# Minibinder design against a Roseateles ATP-binding cassette protein

The target is an ATP-binding cassette domain-containing protein from unclassified Roseateles.

Target sequence: MTENDHRHPAPGLTPRLRARGLGWHPPGAPGAGSPSRLLAGLDFELGPGLHLVQGGEGRGKTALLHLLAGPLQPDAGHLDRQLASLAWPNPLDPACDAQEAADWLAQERARHADWNADVVAALQDAWQLGPHIAKQMHMLSAGSRRKLGLLAAAASGAALVLLDMPFAALDGRSRRVLLDVLAEAAAQPRQIWVMADYAAPAGLDASLFASRIELGD

Starting binder: MFSARSRRRLKDAWNALLYRADNFYIVLISGDSLIQDIEDTFEEFTAAYKKFVQALEEAIEDAQ

In silico complex, binder last:
């Protein structure tokens, strides 16, 4: 079986995520108290476009992203995944510290059959990453590493793109660029973009979100 | 004194407020920010502040 294409539905099918009664609880000792699910009874369907996972601190936003990505297994309900590929870059992983940013990006490119070099060029310029691309990852600020990850996600062409709190510590120009990236994501007919945040970002037309999963405050 | 539940909610609301305050501050002091960037991040900060105040009021009420 070749990667990504021979076990999937016929050509022309769109990516989809569907959850029924989806639940999950963090690990805990039963003797310390009754387990309680952090995520419980979630029902949703995500098709192409931009989606928001909204919730307060500690309400399970990151856990839900892990469930959508697949490594984390639910403890109730089920999640049907009709996806050929996933982009959730981790540029802050210490394992990549000694790697040049250019090499890190080339590894991300190698993961994605539909990689868009025009997006790389545009975002590398817009986020002024050019002076940083030859540096080792540990030499970049956390903000620059995050932008490199956002760039890789946007260039990926992946069926599912996950963003966890992507507006962290951005200056005004970088924030505006990210708003444009999300507006483009909302228009993508073959990609599901899921952004986790406390709320929809100010400055983005809320009607651009195809759906919203509310986890509460 | 505040319950364990109230203290958790306060801590969570406080952390969300700090996140928004930092984002607002970075935009505010940046030389390339537009007025709209400042207004947008200030709106987000203000919303988080209101939620923190609500959490504090609820904690005080619950302690009585």
């Amino acid at each position: 079986m070749t990667e990504n294409d021979h076990r999937h539905p016929a050509p022309g099918l769109t990516p989809r995520l569907r959850a029924r009664g989806l639940g999950w609880h963090p690990p805990g000792a039963p003797g310390a108290g009754s387990p309680s699910r952090l995520l419980a009874g979630l029902d949703f369907e995500l098709g192409p476009g931009l989606h928001l996972v909204q919730g307060g601190e500690g309400r399970g936003k990151t856990a839900l992203l892990h469930l959508l990505a697949g490594p984390l297994q639910p403890d109730a309900g089920h999640l049907d995944r009709q996806l050929a590929s996933l982009a959730w870059p981790n540029p802050l992983d210490p394992a990549c510290d000694a790697q040049e940013a250019a090499d890190w990006l080339a590894q991300e490119r190698a993961r994605h059959a539909d990689w868009n070099a025009d997006v790389v060029a545009a975002l590398q310029d817009a986020w002024q990453l050019g002076p940083h691309i030859a540096k080792q990852m540990h030499m970049l600020s956390a903000g620059s590493r995050r932008k490199l990850g956002l760039l890789a996600a946007a260039a990926s062409g992946a069926a599912l793109v996950l963003l966890d709190m992507p507006f962290a510590a951005l200056d005004g120009r970088s924030r505006r660029v990210l708003l444009d990236v999300l507006a483009e994501a909302a228009a993508q007919p073959r990609q599901i973009w899921v952004m986790a945040d406390y709320a929809a970002p100010a400055g983005l037309d809320a009607s651009l979100f195809a759906s919203r999963i509310e986890l509460g405050d | 004194m505040f319950s364990a539940r109230s203290r958790r909610r306060l801590k969570d609301a406080w952390n969300a407020l700090l996140y928004r305050a930092d984002n607002f501050y970075i935009v505010l002091i940046s030389g390339d920010s537009l007025i709209q960037d400042i207004e947008d991040t200030f709106e987000e900060f203000t919303a988080a502040y209101k939620k923190f105040v609500q959490a504090l009021e609820e904690a005080i009420e619950d302690a009585q």

All structures and binding effects described here are computed predictions, and none has been measured.

## Contacts along the two helices

The first candidate makes the substitution I26V in helix 1, where isoleucine rests against the target's A169 and D171. Predicted binding is about the same, so the starting design remains the baseline. Valine keeps both contacts, which suggests that isoleucine's extra carbon adds little.

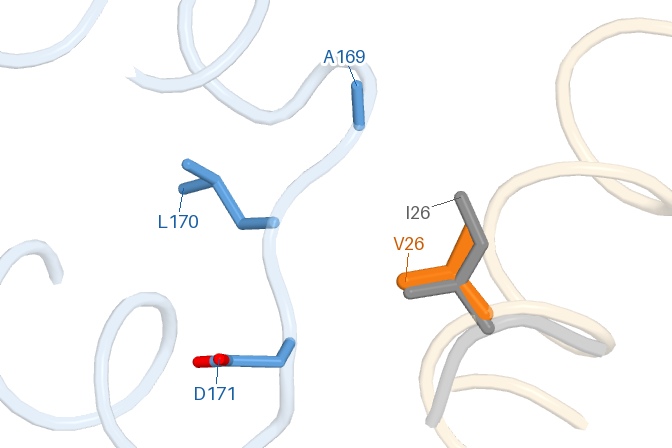
I26V beside target A169, L170 and D171, with the old side chain gray, the new one orange and target residues blue. Dashes in these pictures mark polar contacts in a single prediction; only those that persist from model to model count as bonds in the text.

The next candidate pairs R20K with D40L. In helix 1, R20 forms a salt bridge with target D197, while D40 in helix 2 lies against target A202. The predicted effect is strongly negative, and both are dropped. No reliable bound arrangement emerges, so the contacts cannot show which substitution is responsible.

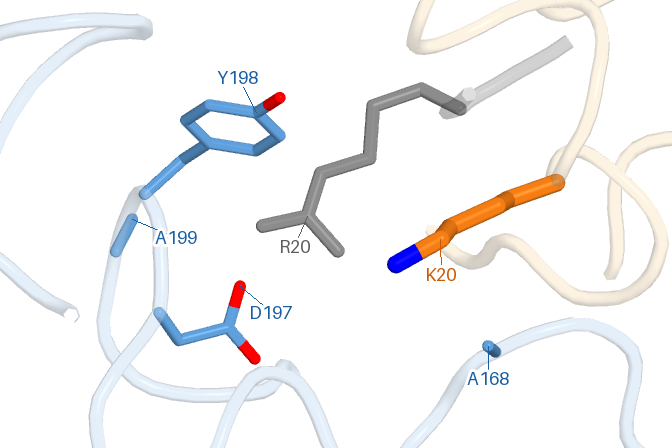
R20K superimposed on the baseline pose, near target D197, Y198 and A199.

R20K then appears with E44M. Besides the binder's partner for target D197, this changes a helix 2 glutamate that forms a salt bridge with target R175, touches target A202 and hydrogen-bonds to its backbone. The candidate is predicted to bind far worse, and the baseline stands.

Lysine now rests on target Y198 and methionine on target P201 and A202, with none of the original polar links. Binder D40 picks up a salt bridge to target R175, but binder N23 loses its hydrogen bond to the target's A169 backbone. The lost polar contacts are a plausible cause, though neither substitution is isolated.

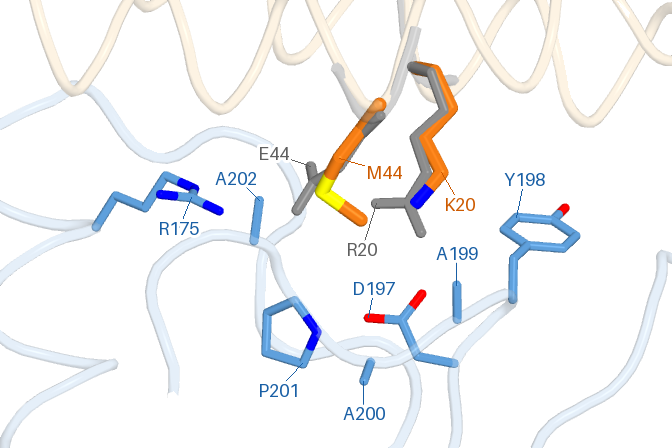
E44M and R20K with target residues including R175, D197, Y198, P201 and A202.

D40L alone replaces the aspartate beside target A202 with a branched hydrophobic side chain. It is predicted to weaken binding greatly and is not kept. The binder's placement is too uncertain to reveal why, but D40L could by itself account for the outcome of its pairing with R20K.

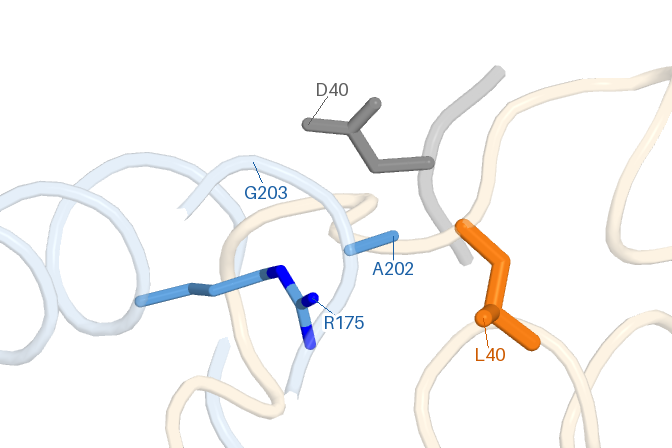
D40L overlaid on the baseline pose beside target R175, A202 and G203.

N23Y and E43F put an aromatic ring on each helix. Binder N23 hydrogen-bonds to the backbone of target A169, whereas binder E43 only grazes target A202. The pair has a large negative predicted effect and is discarded. No dependable pose results. Tyrosine may be too bulky to replace asparagine's short polar link, but a contribution from E43F cannot be excluded.

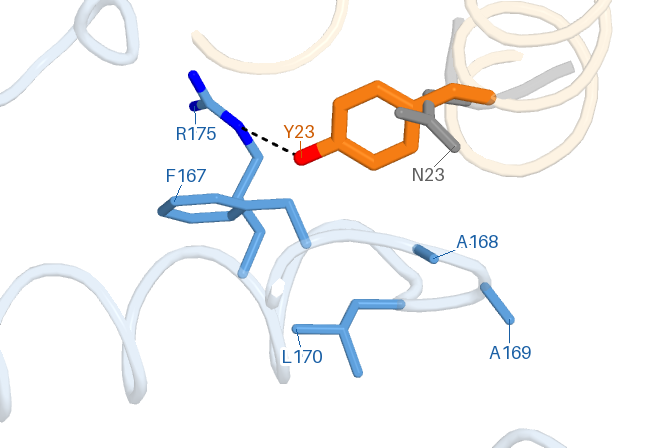
N23Y among target F167, A168, A169, L170 and R175.

D40A shortens the side chain next to target A202 and removes its charge. Predicted binding is essentially unchanged, and the baseline keeps aspartate. Alanine just brushes target R175 and A202, and elsewhere binder R8 comes near the similarly charged target R37. The carboxylate appears dispensable, so leucine's penalty in this background probably involves its size or hydrophobicity.

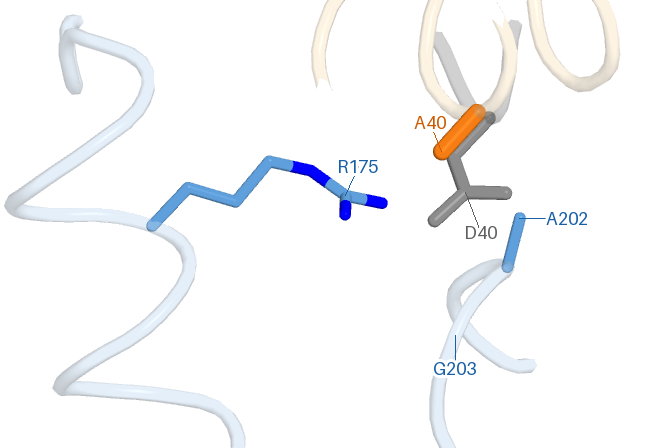
D40A beside target R175, A202 and G203.

Another candidate combines N15T in helix 1 with D37K in helix 2. Binder N15 scarcely reaches target E57, while binder D37 sits against target G172 and R176 and forms a salt bridge with that arginine. Together they are predicted to weaken binding sharply, and neither is retained. The new contacts are uncertain. Placing a positive lysine beside an arginine is the likelier cause, although D37K is not tested alone.

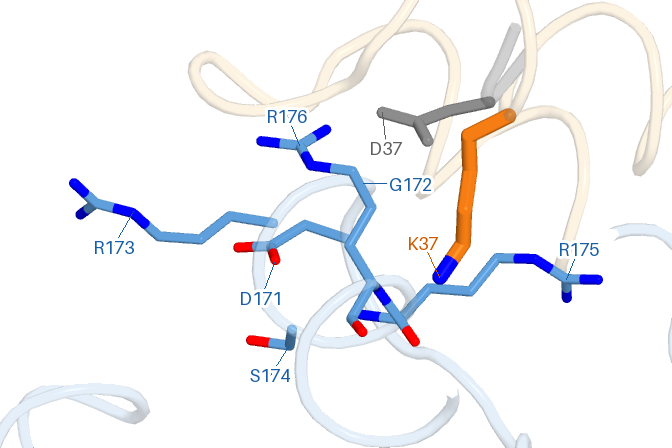
D37K superimposed on the baseline pose, alongside target D171 through R176.

## The helix 1 face at target Y198

A16E replaces a small alanine that touches target Y198 with a longer, acidic residue. This candidate is predicted to bind better and becomes the baseline. Glutamate rests on the same tyrosine and gains no salt bridge or hydrogen bond. It may cover more of the ring, but the contacts do not settle the reason.

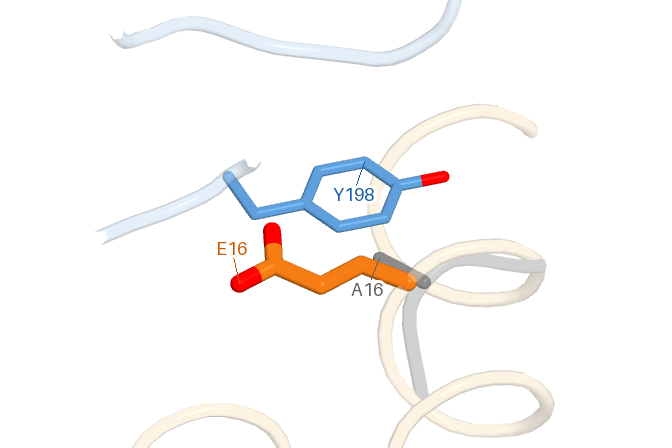
A16E next to target Y198.

Y19H and R20Y alter neighbors one turn along the helix. Binder Y19 lies against target M165, A168 and Y198 and hydrogen-bonds to the A168 backbone, while binder R20 pairs with target D197. The predicted effect is positive, and both join A16E in the baseline.

Histidine keeps the same neighbors without the hydrogen bond, and the new tyrosine leans on target Y198 in place of the salt bridge. Aromatic packing may outweigh the two lost polar links, although neither substitution can take the credit alone.

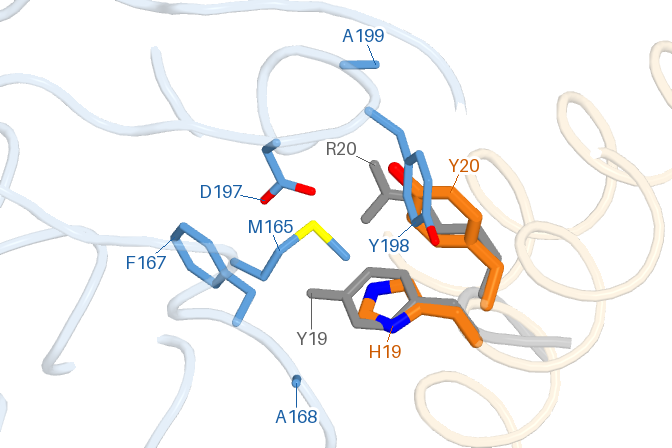
Y19H and R20Y with target residues including M165, A168, D197 and Y198.

## The interface margins and target A202

D22N neutralizes a helix 1 aspartate that barely meets target A169, and its partner Q36R changes a helix 2 glutamine with no persistent target contact. The pair is predicted to strengthen binding and is carried forward. Contacts at both positions stay as they were and do not explain the gain. The binder becomes less negative overall, which might have an indirect effect.

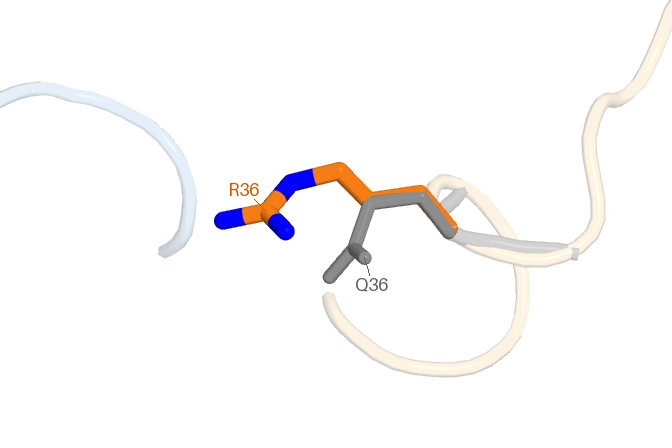
Q36R, with no target residue close enough to be drawn.

E44Y puts a ring in place of the glutamate that engages target R175 and A202. The result is predicted to bind much worse, so E44 stays. Tyrosine touches target P201 and A202 and hydrogen-bonds to the backbones of target A200 and A202, but the salt bridge is gone. Methionine also loses that bridge, suggesting that extra packing here cannot replace a negative charge facing target R175.

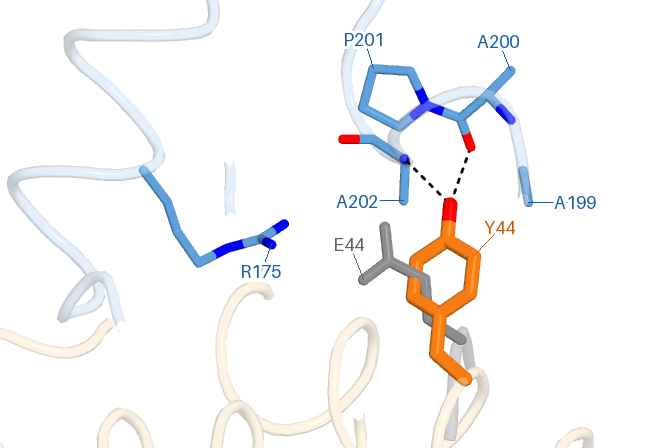
E44Y beside target R175 and A199 through A202.

R8W and H19M come together in helix 1. Binder R8 has no lasting target contact, while binder H19 nestles against target M165, A168 and Y198. Their predicted effect is negative, and the baseline holds.

Tryptophan reaches target R59 and D217, while binder K51 loses both its packing and its salt bridge with that aspartate. Methionine keeps target M165 and Y198 but loses A168. Tryptophan may displace the lysine, or methionine may fit less well than a ring, and this candidate cannot separate the two.

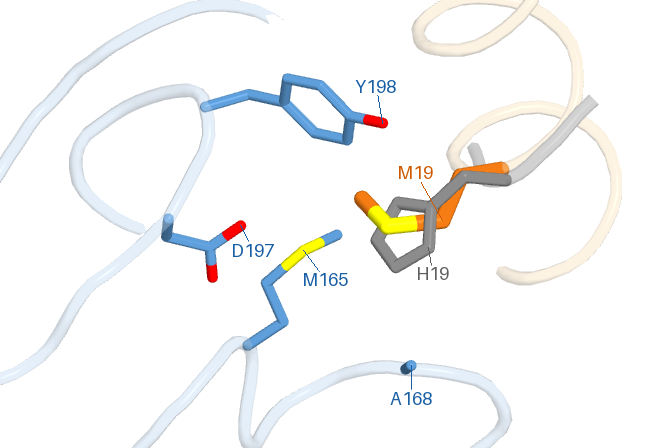
H19M among target M165, A168, D197 and Y198.

## The connecting loop and helix 2

D32N changes a binder loop residue whose backbone hydrogen-bonds to target R176. It comes with E57K, at a position in the binder's helix 2 that makes no steady target contact. The predicted effect is roughly neutral, and neither is adopted. Asparagine keeps the backbone bond, touches target R173 and adds hydrogen bonds to target D171 and the R173 backbone. These may merely replace bonds to water.

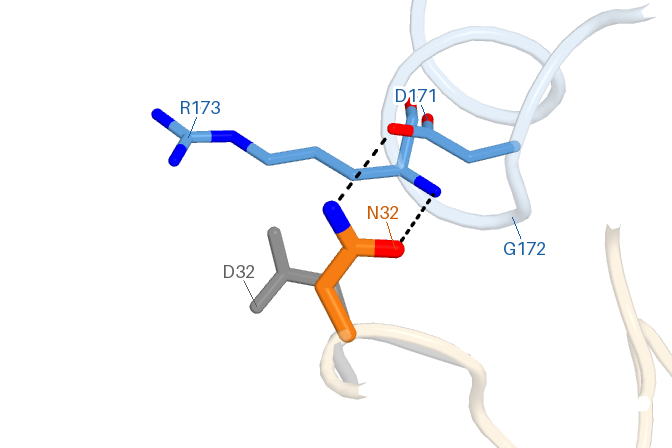
D32N near target D171, G172 and R173.

The same loop substitution, D32N beside target R176, is next paired with L10V at a helix 1 leucine that does not consistently touch the target. Predicted binding hardly moves, leaving the baseline in place. Asparagine repeats its contacts and adds a hydrogen bond to the target's G172 backbone, while binder K51 loses its packing against target D217. The richer loop network appears to offer little, unless each partner substitution masks a gain.

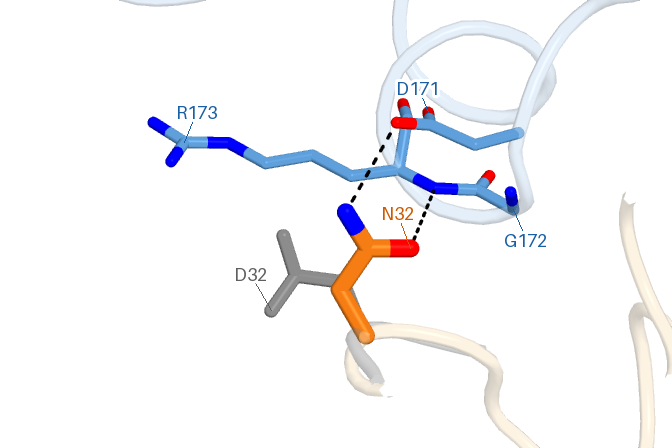
D32N in this pairing, with target D171, G172 and R173.

D40L is now made on the current baseline, where the aspartate still lies against target A202. Predicted binding is about level, and the substitution is not kept. Leucine settles against target A202 and G203, and binder V27 gains contact with target G172. The contrast with its large predicted penalty in the starting design suggests that the accumulated substitutions make the binding arrangement more tolerant.

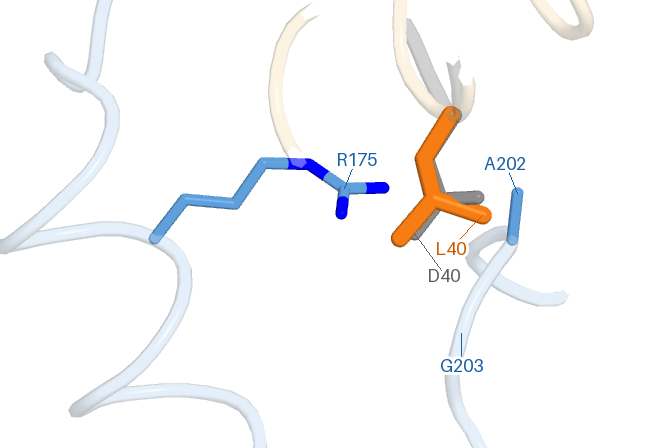
D40L beside target R175, A202 and G203.

## The whole interface

The best design carries A16E, Y19H, R20Y, D22N and Q36R. It is predicted to bind far better than the start, and its interface is modelled with confidence.

Final binder: MFSARSRRRLKDAWNELLHYANNFYIVLISGDSLIRDIEDTFEEFTAAYKKFVQALEEAIEDAQ

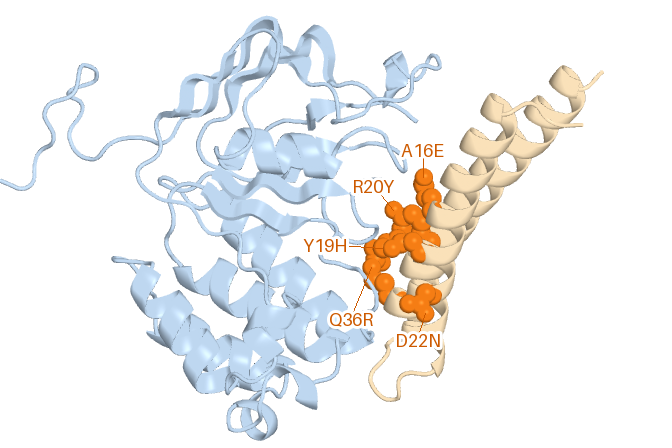
The final complex, with the target pale blue, the binder pale orange and side chains that differ from the start shown as orange spheres.

On helix 1, the predictions favor glutamate at 16 and the histidine and tyrosine pair at 19 and 20, all gathered on target Y198. They also support keeping the compact, polar N23 for the target's A169 backbone, while either isoleucine or valine serves at 26. Binder N22 and R36 are favored together, for reasons the contacts leave open.

The preferred model matches charges across the interface: binder E44 meets target R175, binder D37 meets target R176, binder K51 meets target D217, and binder D12 meets target R59. The evidence is most direct for E44, while D12 and K51 are never varied.

The predictions argue against tyrosine at 44 and, less certainly because they come in pairs, methionine at 44, lysine at 37, tyrosine at 23, and R8W with H19M. Extra hydrogen bonds from position 32 bring no evident predicted gain. Position 40 accepts alanine in the starting design, but leucine is tolerated only in the improved background and offers no predicted benefit there.